Biochemist: The target is a PASTA domain-containing protein from Saccharopolyspora: MRESSGRGRYLDYYGDPRPIPDLVGRTPPEALAVANAVGVEVVVGGPDGDPRPLRRDHGRIQRQHPAAGQPIGQTSWVVVWPAE

The starting minibinder is: PSLEEELEGMSFRELIRELRRLMRRAARRGFSKDRIVEIIVNAIAEADGLNEREAEFFRNLFRKSSRSEIIPLLRSGSFSKETIIKIIKAFLSQ

Predicted complex (target, then binder):
């Protein structure tokens, strides 16, 4: 659980939103490290609609939503679909 | 100005407000929650290029959420302004 306000961590020094990172093709440890650096949460999209944690034993990220480069929202999460 | 020009000139906050209004109107017109969710998810899938598996995730996410939670999820999921416009246009075509 983070101590700081989640709102401020998504912005640069001028208040502009940081872009959604490109996670496709990365291993789970790589994807988590990249996402953490910009303050977005990563979840795996299951067919039941429950977001699940990305685990180290998942495959490389094959798809993501939203696409890389879009502005991060106020409370941002990226859904990924790793290889099975 | 055309509908397209009007929507494109709106801020993200204004577009979300318009979408909330249209969802309430659809409910008053008797649209089921499942129908509202399908309109939203089909628009997202077209705008963002979702495959069937991805669309199924969003469909079930929204079906499990209360109607009042759908708008916050659209805000927090970092959907683009263009995607929100597509959802609005989908409701207007109903």
């Amino acid at each position: 659980m983070r101590e700081s306000s989640g709102r401020g961590r998504y912005l640069d020094y001028y208040g502009d939103p940081r872009p959604i990172p490109d996670l496709v093709g990365r291993t789970p440890p790589e994807a988590l490290a990249v996402a953490n650096a910009v303050g977005v949460e990563v979840v795996v999209g299951g067919p039941d609609g429950d977001p699940r944690p990305l685990r180290r034993d998942h495959g490389r990220i094959q798809r993501q939503h939203p696409a890389a480069g879009q502005p991060i929202g106020q409370t941002s999460w990226v859904v990924v679909w790793p290889a099975e | 100005p055309s509908l397209e020009e009007e929507l494109e000139g709106m801020s993200f906050r204004e577009l979300i407000r318009e979408l909330r209004r249209l969802m309430r109107r659809a409910a008053r017109r008797g649209f089921s929650k499942d129908r509202i969710v399908e309109i939203i998810v089909n628009a997202i899938a077209e705008a963002d290029g979702l495959n069937e598996r991805e669309a199924e995730f969003f469909r079930n996410l929204f079906r499990k959420s209360s109607r009042s939670e759908i708008i916050p999820l659209l805000r927090s999921g970092s959907f683009s302004k263009e995607t929100i416009i597509k959802i609005i246009k989908a409701f207007l075509s109903q």

How does it sit?

Structural biologist: Every structure and outcome here is computed, not measured. The binder's fourth helix lies across the target's strands and the loop from G45 to P51. Neighbouring binder segments reach target H65 and P66.

Biochemist: Take the binder mutations N to R at position 60 and K to R at 64.

Structural biologist: Both original residues hydrogen-bond to that target loop's backbone, and K64 pairs with target D50. The mutant ranks about level, so the starting design remains the incumbent. The backbone bonds go, but R64 keeps the salt bridge.

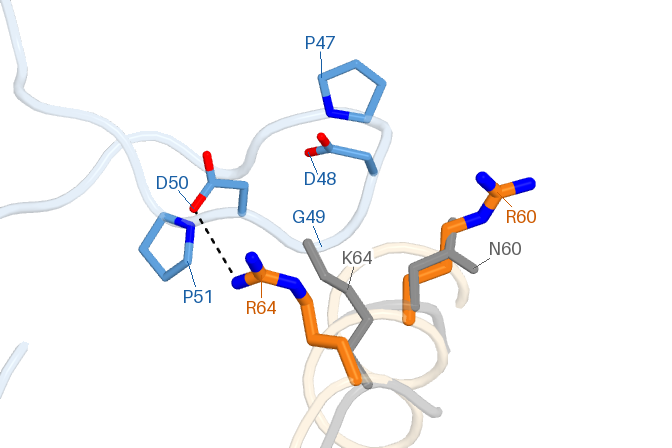
Arginines at positions 60 and 64 beside target P47, D48 and D50, with old side chains gray, new ones orange and target residues blue. Throughout, dashed lines are the polar contacts of just the one model drawn; a bond that most other predictions lack is treated as absent in the text.

Biochemist: What about E to K at 54, F to V at 57, K to I at 64 and R to Q at 75?

Structural biologist: E54 pairs with target R63, K64 with D50, and F57 covers target G45, G46, G49, P51, V79 and W81. R75 has no stable contact. The modelled interface deteriorates sharply, with no reliable placement. Losing an aromatic ring and two salt bridges could explain that.

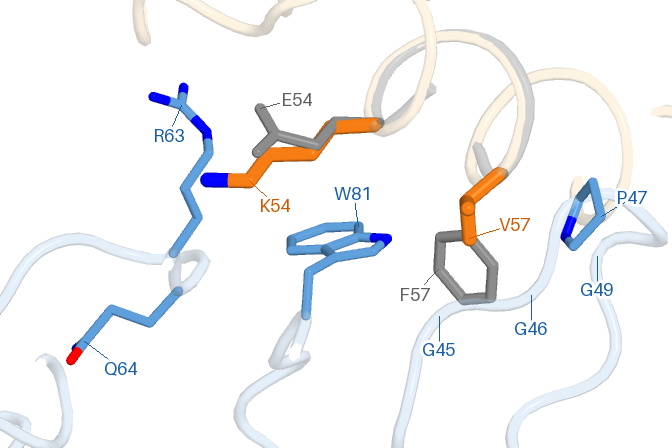
E to K at 54 and F to V at 57, overlaid on the earlier pose near target G45, R63 and W81.

Biochemist: N to F at 51, with E to Y at 54?

Structural biologist: N51 grazes target R63, which E54 pairs with. This ranks far lower. Both rings rest on target R63 and W81, but the salt bridge is gone and binder D48 leaves target H65, perhaps displaced by the bulk.

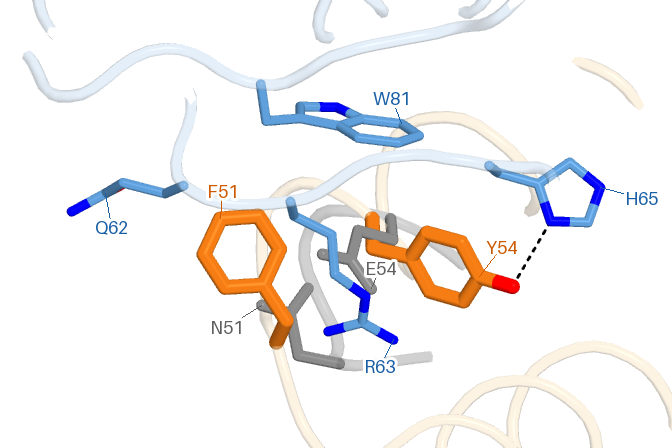
N to F at 51 and E to Y at 54 near target R63, H65 and W81.

Biochemist: L to D at 50 and R to N at 75?

Structural biologist: L50 leans on target H65, while R75 is off the interface. The ranking hardly moves. The aspartate only brushes target R63, though new hydrogen bonds from binder D48 and R53 may compensate.

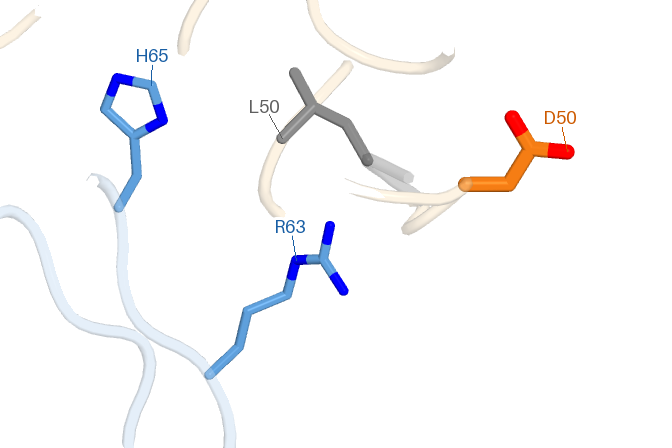
L to D at 50 beside target R63 and H65.

Biochemist: L to R at 50, with F to L at 57?

Structural biologist: Those are a contact with target H65 and the ring between the target's glycines and W81. The mutant ranks much lower and has no convincing pose. Glycines expose flat backbone, which branched leucine may cover poorly, although the arginine could contribute.

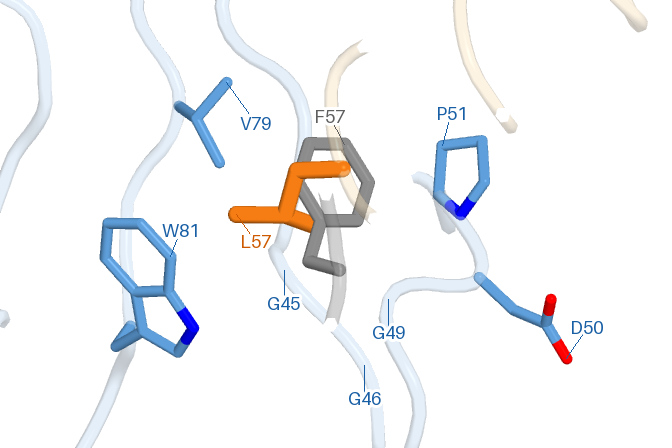
F to L at 57 among target G45, G49, P51 and W81.

Biochemist: F to I at 57, F to N at 58, L to F at 73 and S to H at 76?

Structural biologist: Besides F57's broad patch, F58 touches target H65, binder S76 skims target W77, and L73 has no lasting partner. The modelled interface deteriorates badly, leaving the placement uncertain. Removing two adjacent rings is the likeliest cause.

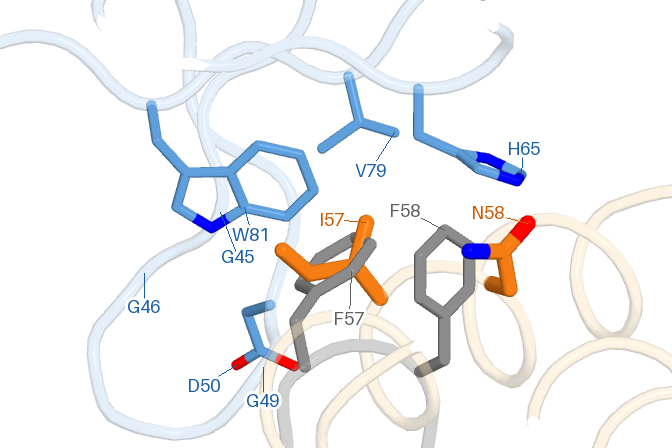
F to I at 57 and F to N at 58 near target G45, H65 and W81.

Biochemist: E to N at 54 and S to H at 78?

Structural biologist: E54 contacts target R63 and W81; S78 touches target P66 and hydrogen-bonds to target S76. The pair ranks far lower. H78 adds contacts with target T75 and W77, but N54 loses R63, probably because it is too short.

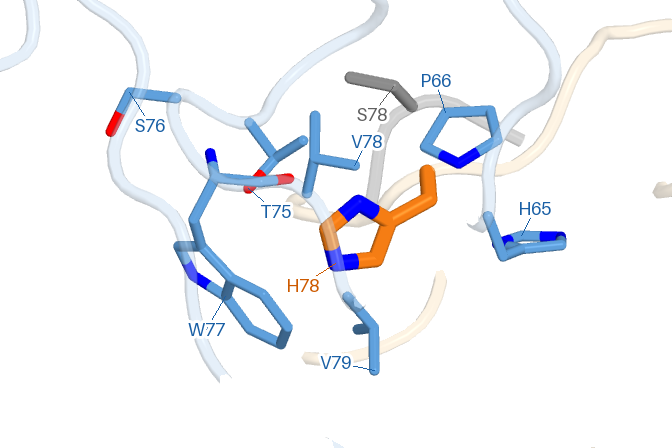
S to H at 78 beside target P66, T75 and W77.

Biochemist: N to D at 60, L to N at 73, R to D at 75 and S to F at 76?

Structural biologist: Only N60 has firm contacts, with target P47 and D48. There is a large fall in rank. D60 loses the backbone hydrogen bond and sits near target D48, so repulsion is plausible, though not isolated.

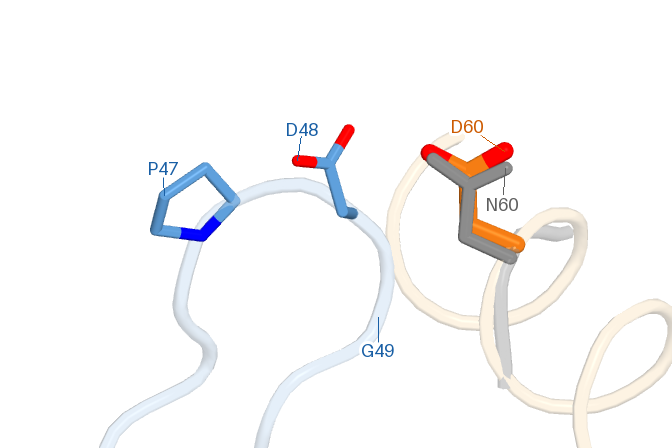
N to D at 60 facing target P47 and D48.

Biochemist: R to K at 53, S to T at 76, E to A at 82 and L to I at 92?

Structural biologist: R53 rests on target W81, binder S76 skims the target, and the others make no stable contact. The modelled interface is essentially unchanged. K53 lets go of W81, while T76 gains a backbone bond to target S76, possibly an even trade.

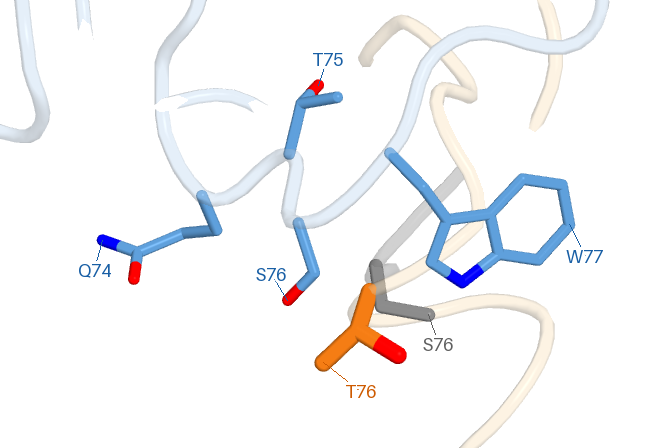
S to T at 76 near target T75, S76 and W77.

Biochemist: E to Q at 56, P to S at 72, S to F at 78 and K to E at 89?

Structural biologist: E56 grazes target P47, S78 meets target P66 and S76, and the other two are away from the interface. The mutant ranks higher and becomes the incumbent, carrying all four forward. F78 spreads over target H65, P66, T75 and W77. Binder L73 now reaches W77, and binder S76 bonds to the backbone of target Q74 and T75. The ring probably helps most, but it is not tested alone.

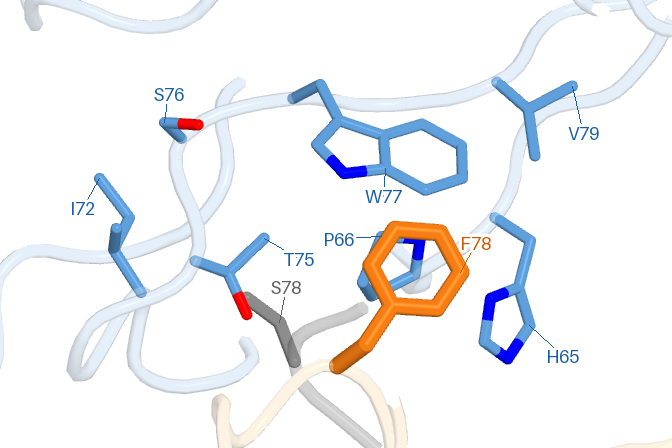
S to F at 78 among target H65, P66, T75 and W77.

Biochemist: R to H at 53, F to V at 57, F to Y at 58 and L to I at 73?

Structural biologist: R53 and F57 touch target W81, F58 touches H65, and L73 touches W77. This falls far below the incumbent, without a dependable pose. Valine presumably cannot span what F57 covers.

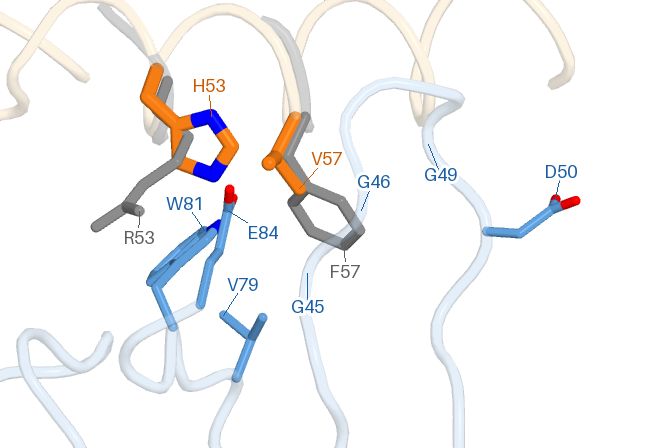
R to H at 53 and F to V at 57, overlaid on the earlier pose near target G45, V79 and W81.

Biochemist: F to Y at 57 and F to V at 58?

Structural biologist: These rings cover the target's glycine loop and H65, respectively. The modelled interface deteriorates severely, and no pose is trustworthy. Either the hydroxyl finds no room or the ring at 58 is missed; the pair cannot tell us which.

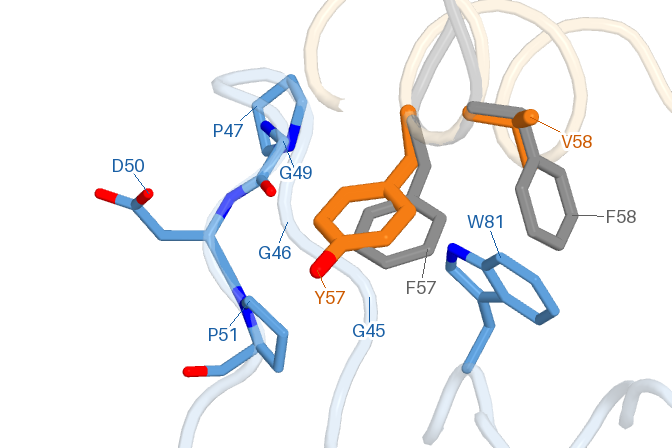
F to Y at 57 and F to V at 58, overlaid on the earlier pose near target G45, P51 and W81.

Biochemist: S to M at 76 and F to W at 78?

Structural biologist: Binder S76 bonds to target Q74 and T75, while F78 lies between target H65 and W77. The mutant ranks much lower. M76 keeps the backbone bonds, but W78 trades target H65 for V79, and binder L73 loses W77. Tryptophan may be too large.

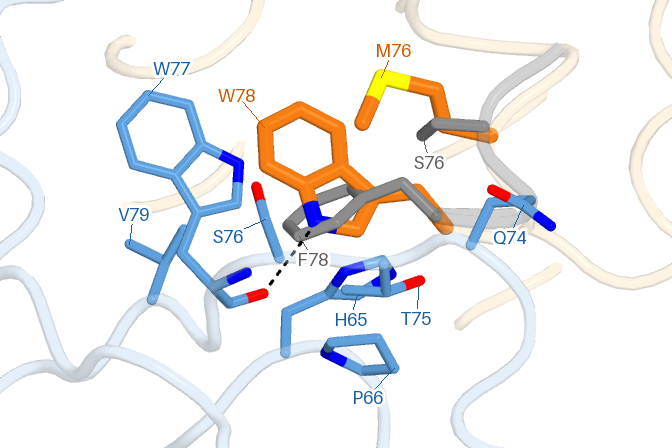
S to M at 76 and F to W at 78 near target H65, T75, W77 and V79.

Biochemist: E to L at 6, N to R at 60, K to R at 64 and F to A at 78?

Structural biologist: E6 is off the interface, N60 and K64 hold the target's acidic loop, and F78 fills its patch. The rank drops steeply. A78 loses target H65 and W77. Since the two arginines were neutral earlier, the missing ring is the likely cause.

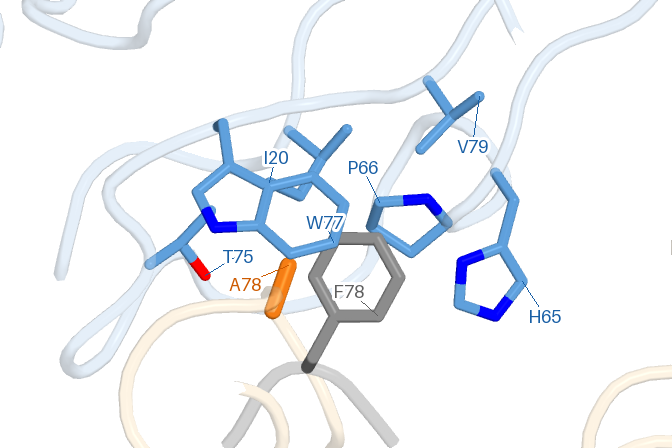
F to A at 78 beside target H65, P66, T75 and W77.

Biochemist: E to Q at 54 and L to Y at 61?

Structural biologist: E54 forms the salt bridge with target R63, and L61 just reaches target G49. The modelled interface improves, and both mutations enter the incumbent. Q54 hydrogen-bonds to R63, suggesting that length and polarity can serve without charge. Y61 covers target G49, P51 and W77, and binder R53 gains contact with target E84. Neither mutation can be credited separately.

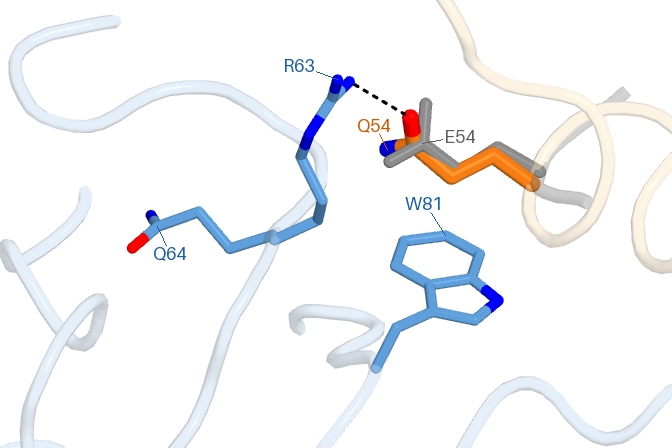
E to Q at 54 beside target R63 and W81.

Biochemist: R to E at 53 and Y to F at 61?

Structural biologist: R53 contacts target W81, P82 and E84; Y61 covers target G49, P51 and W77. The ranking is about the same, so the incumbent stays. F61 keeps those contacts and E53 keeps only W81, so the hydroxyl and the salt bridge to E84 both look dispensable.

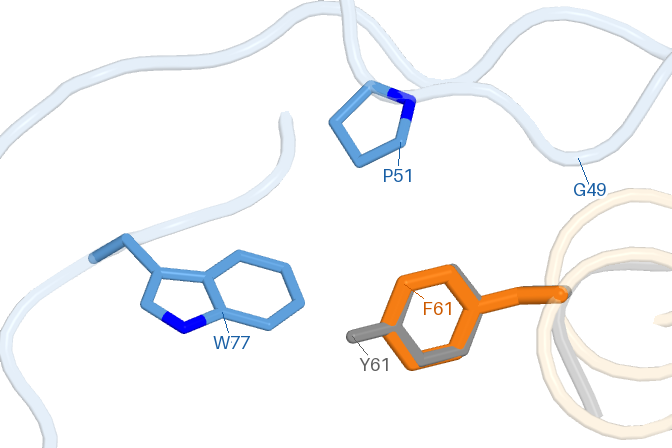
Y to F at 61 against target G49, P51 and W77.

Biochemist: Which design is best overall?

Structural biologist: The one carrying Q54, Q56, Y61, S72, F78 and E89. It ranks far higher than the start, with a confidently predicted interface: PSLEEELEGMSFRELIRELRRLMRRAARRGFSKDRIVEIIVNAIAEADGLNERQAQFFRNYFRKSSRSEIISLLRSGFFSKETIIKIIEAFLSQ

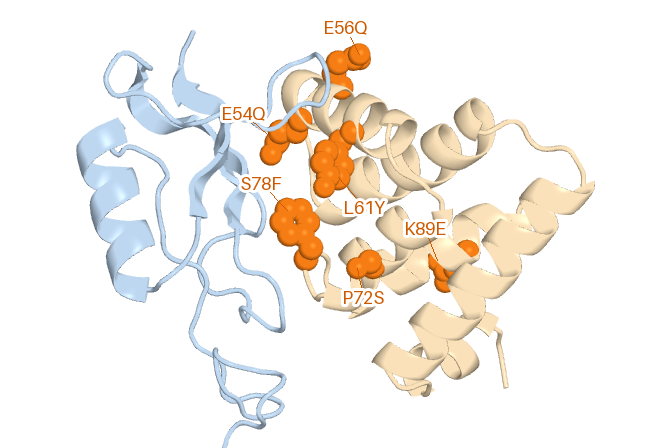
The final complex, with the target pale blue, the binder pale orange and side chains that differ from the start as orange spheres.

Biochemist: What does this target want from a binder?

Structural biologist: The predictions favor aromatic rings on its exposed backbone, prolines and tryptophans. Keep binder F57 over the target's glycine loop and W81, and F58 against H65; every mutant replacing either ranks far lower, though none changes one alone. They also favor phenylalanine at 78, between target H65 and W77, and tyrosine or phenylalanine at 61, over target P51 and W77.

Around those rings, they favor glutamine or glutamate at 54 to reach target R63, asparagine or arginine at 60, and a positive side chain at 64 for target D50. Position 53 seems tolerant. With the caveat that these mutations all come with others, avoid aspartate at 60, lysine, asparagine or tyrosine at 54, and alanine or tryptophan at 78.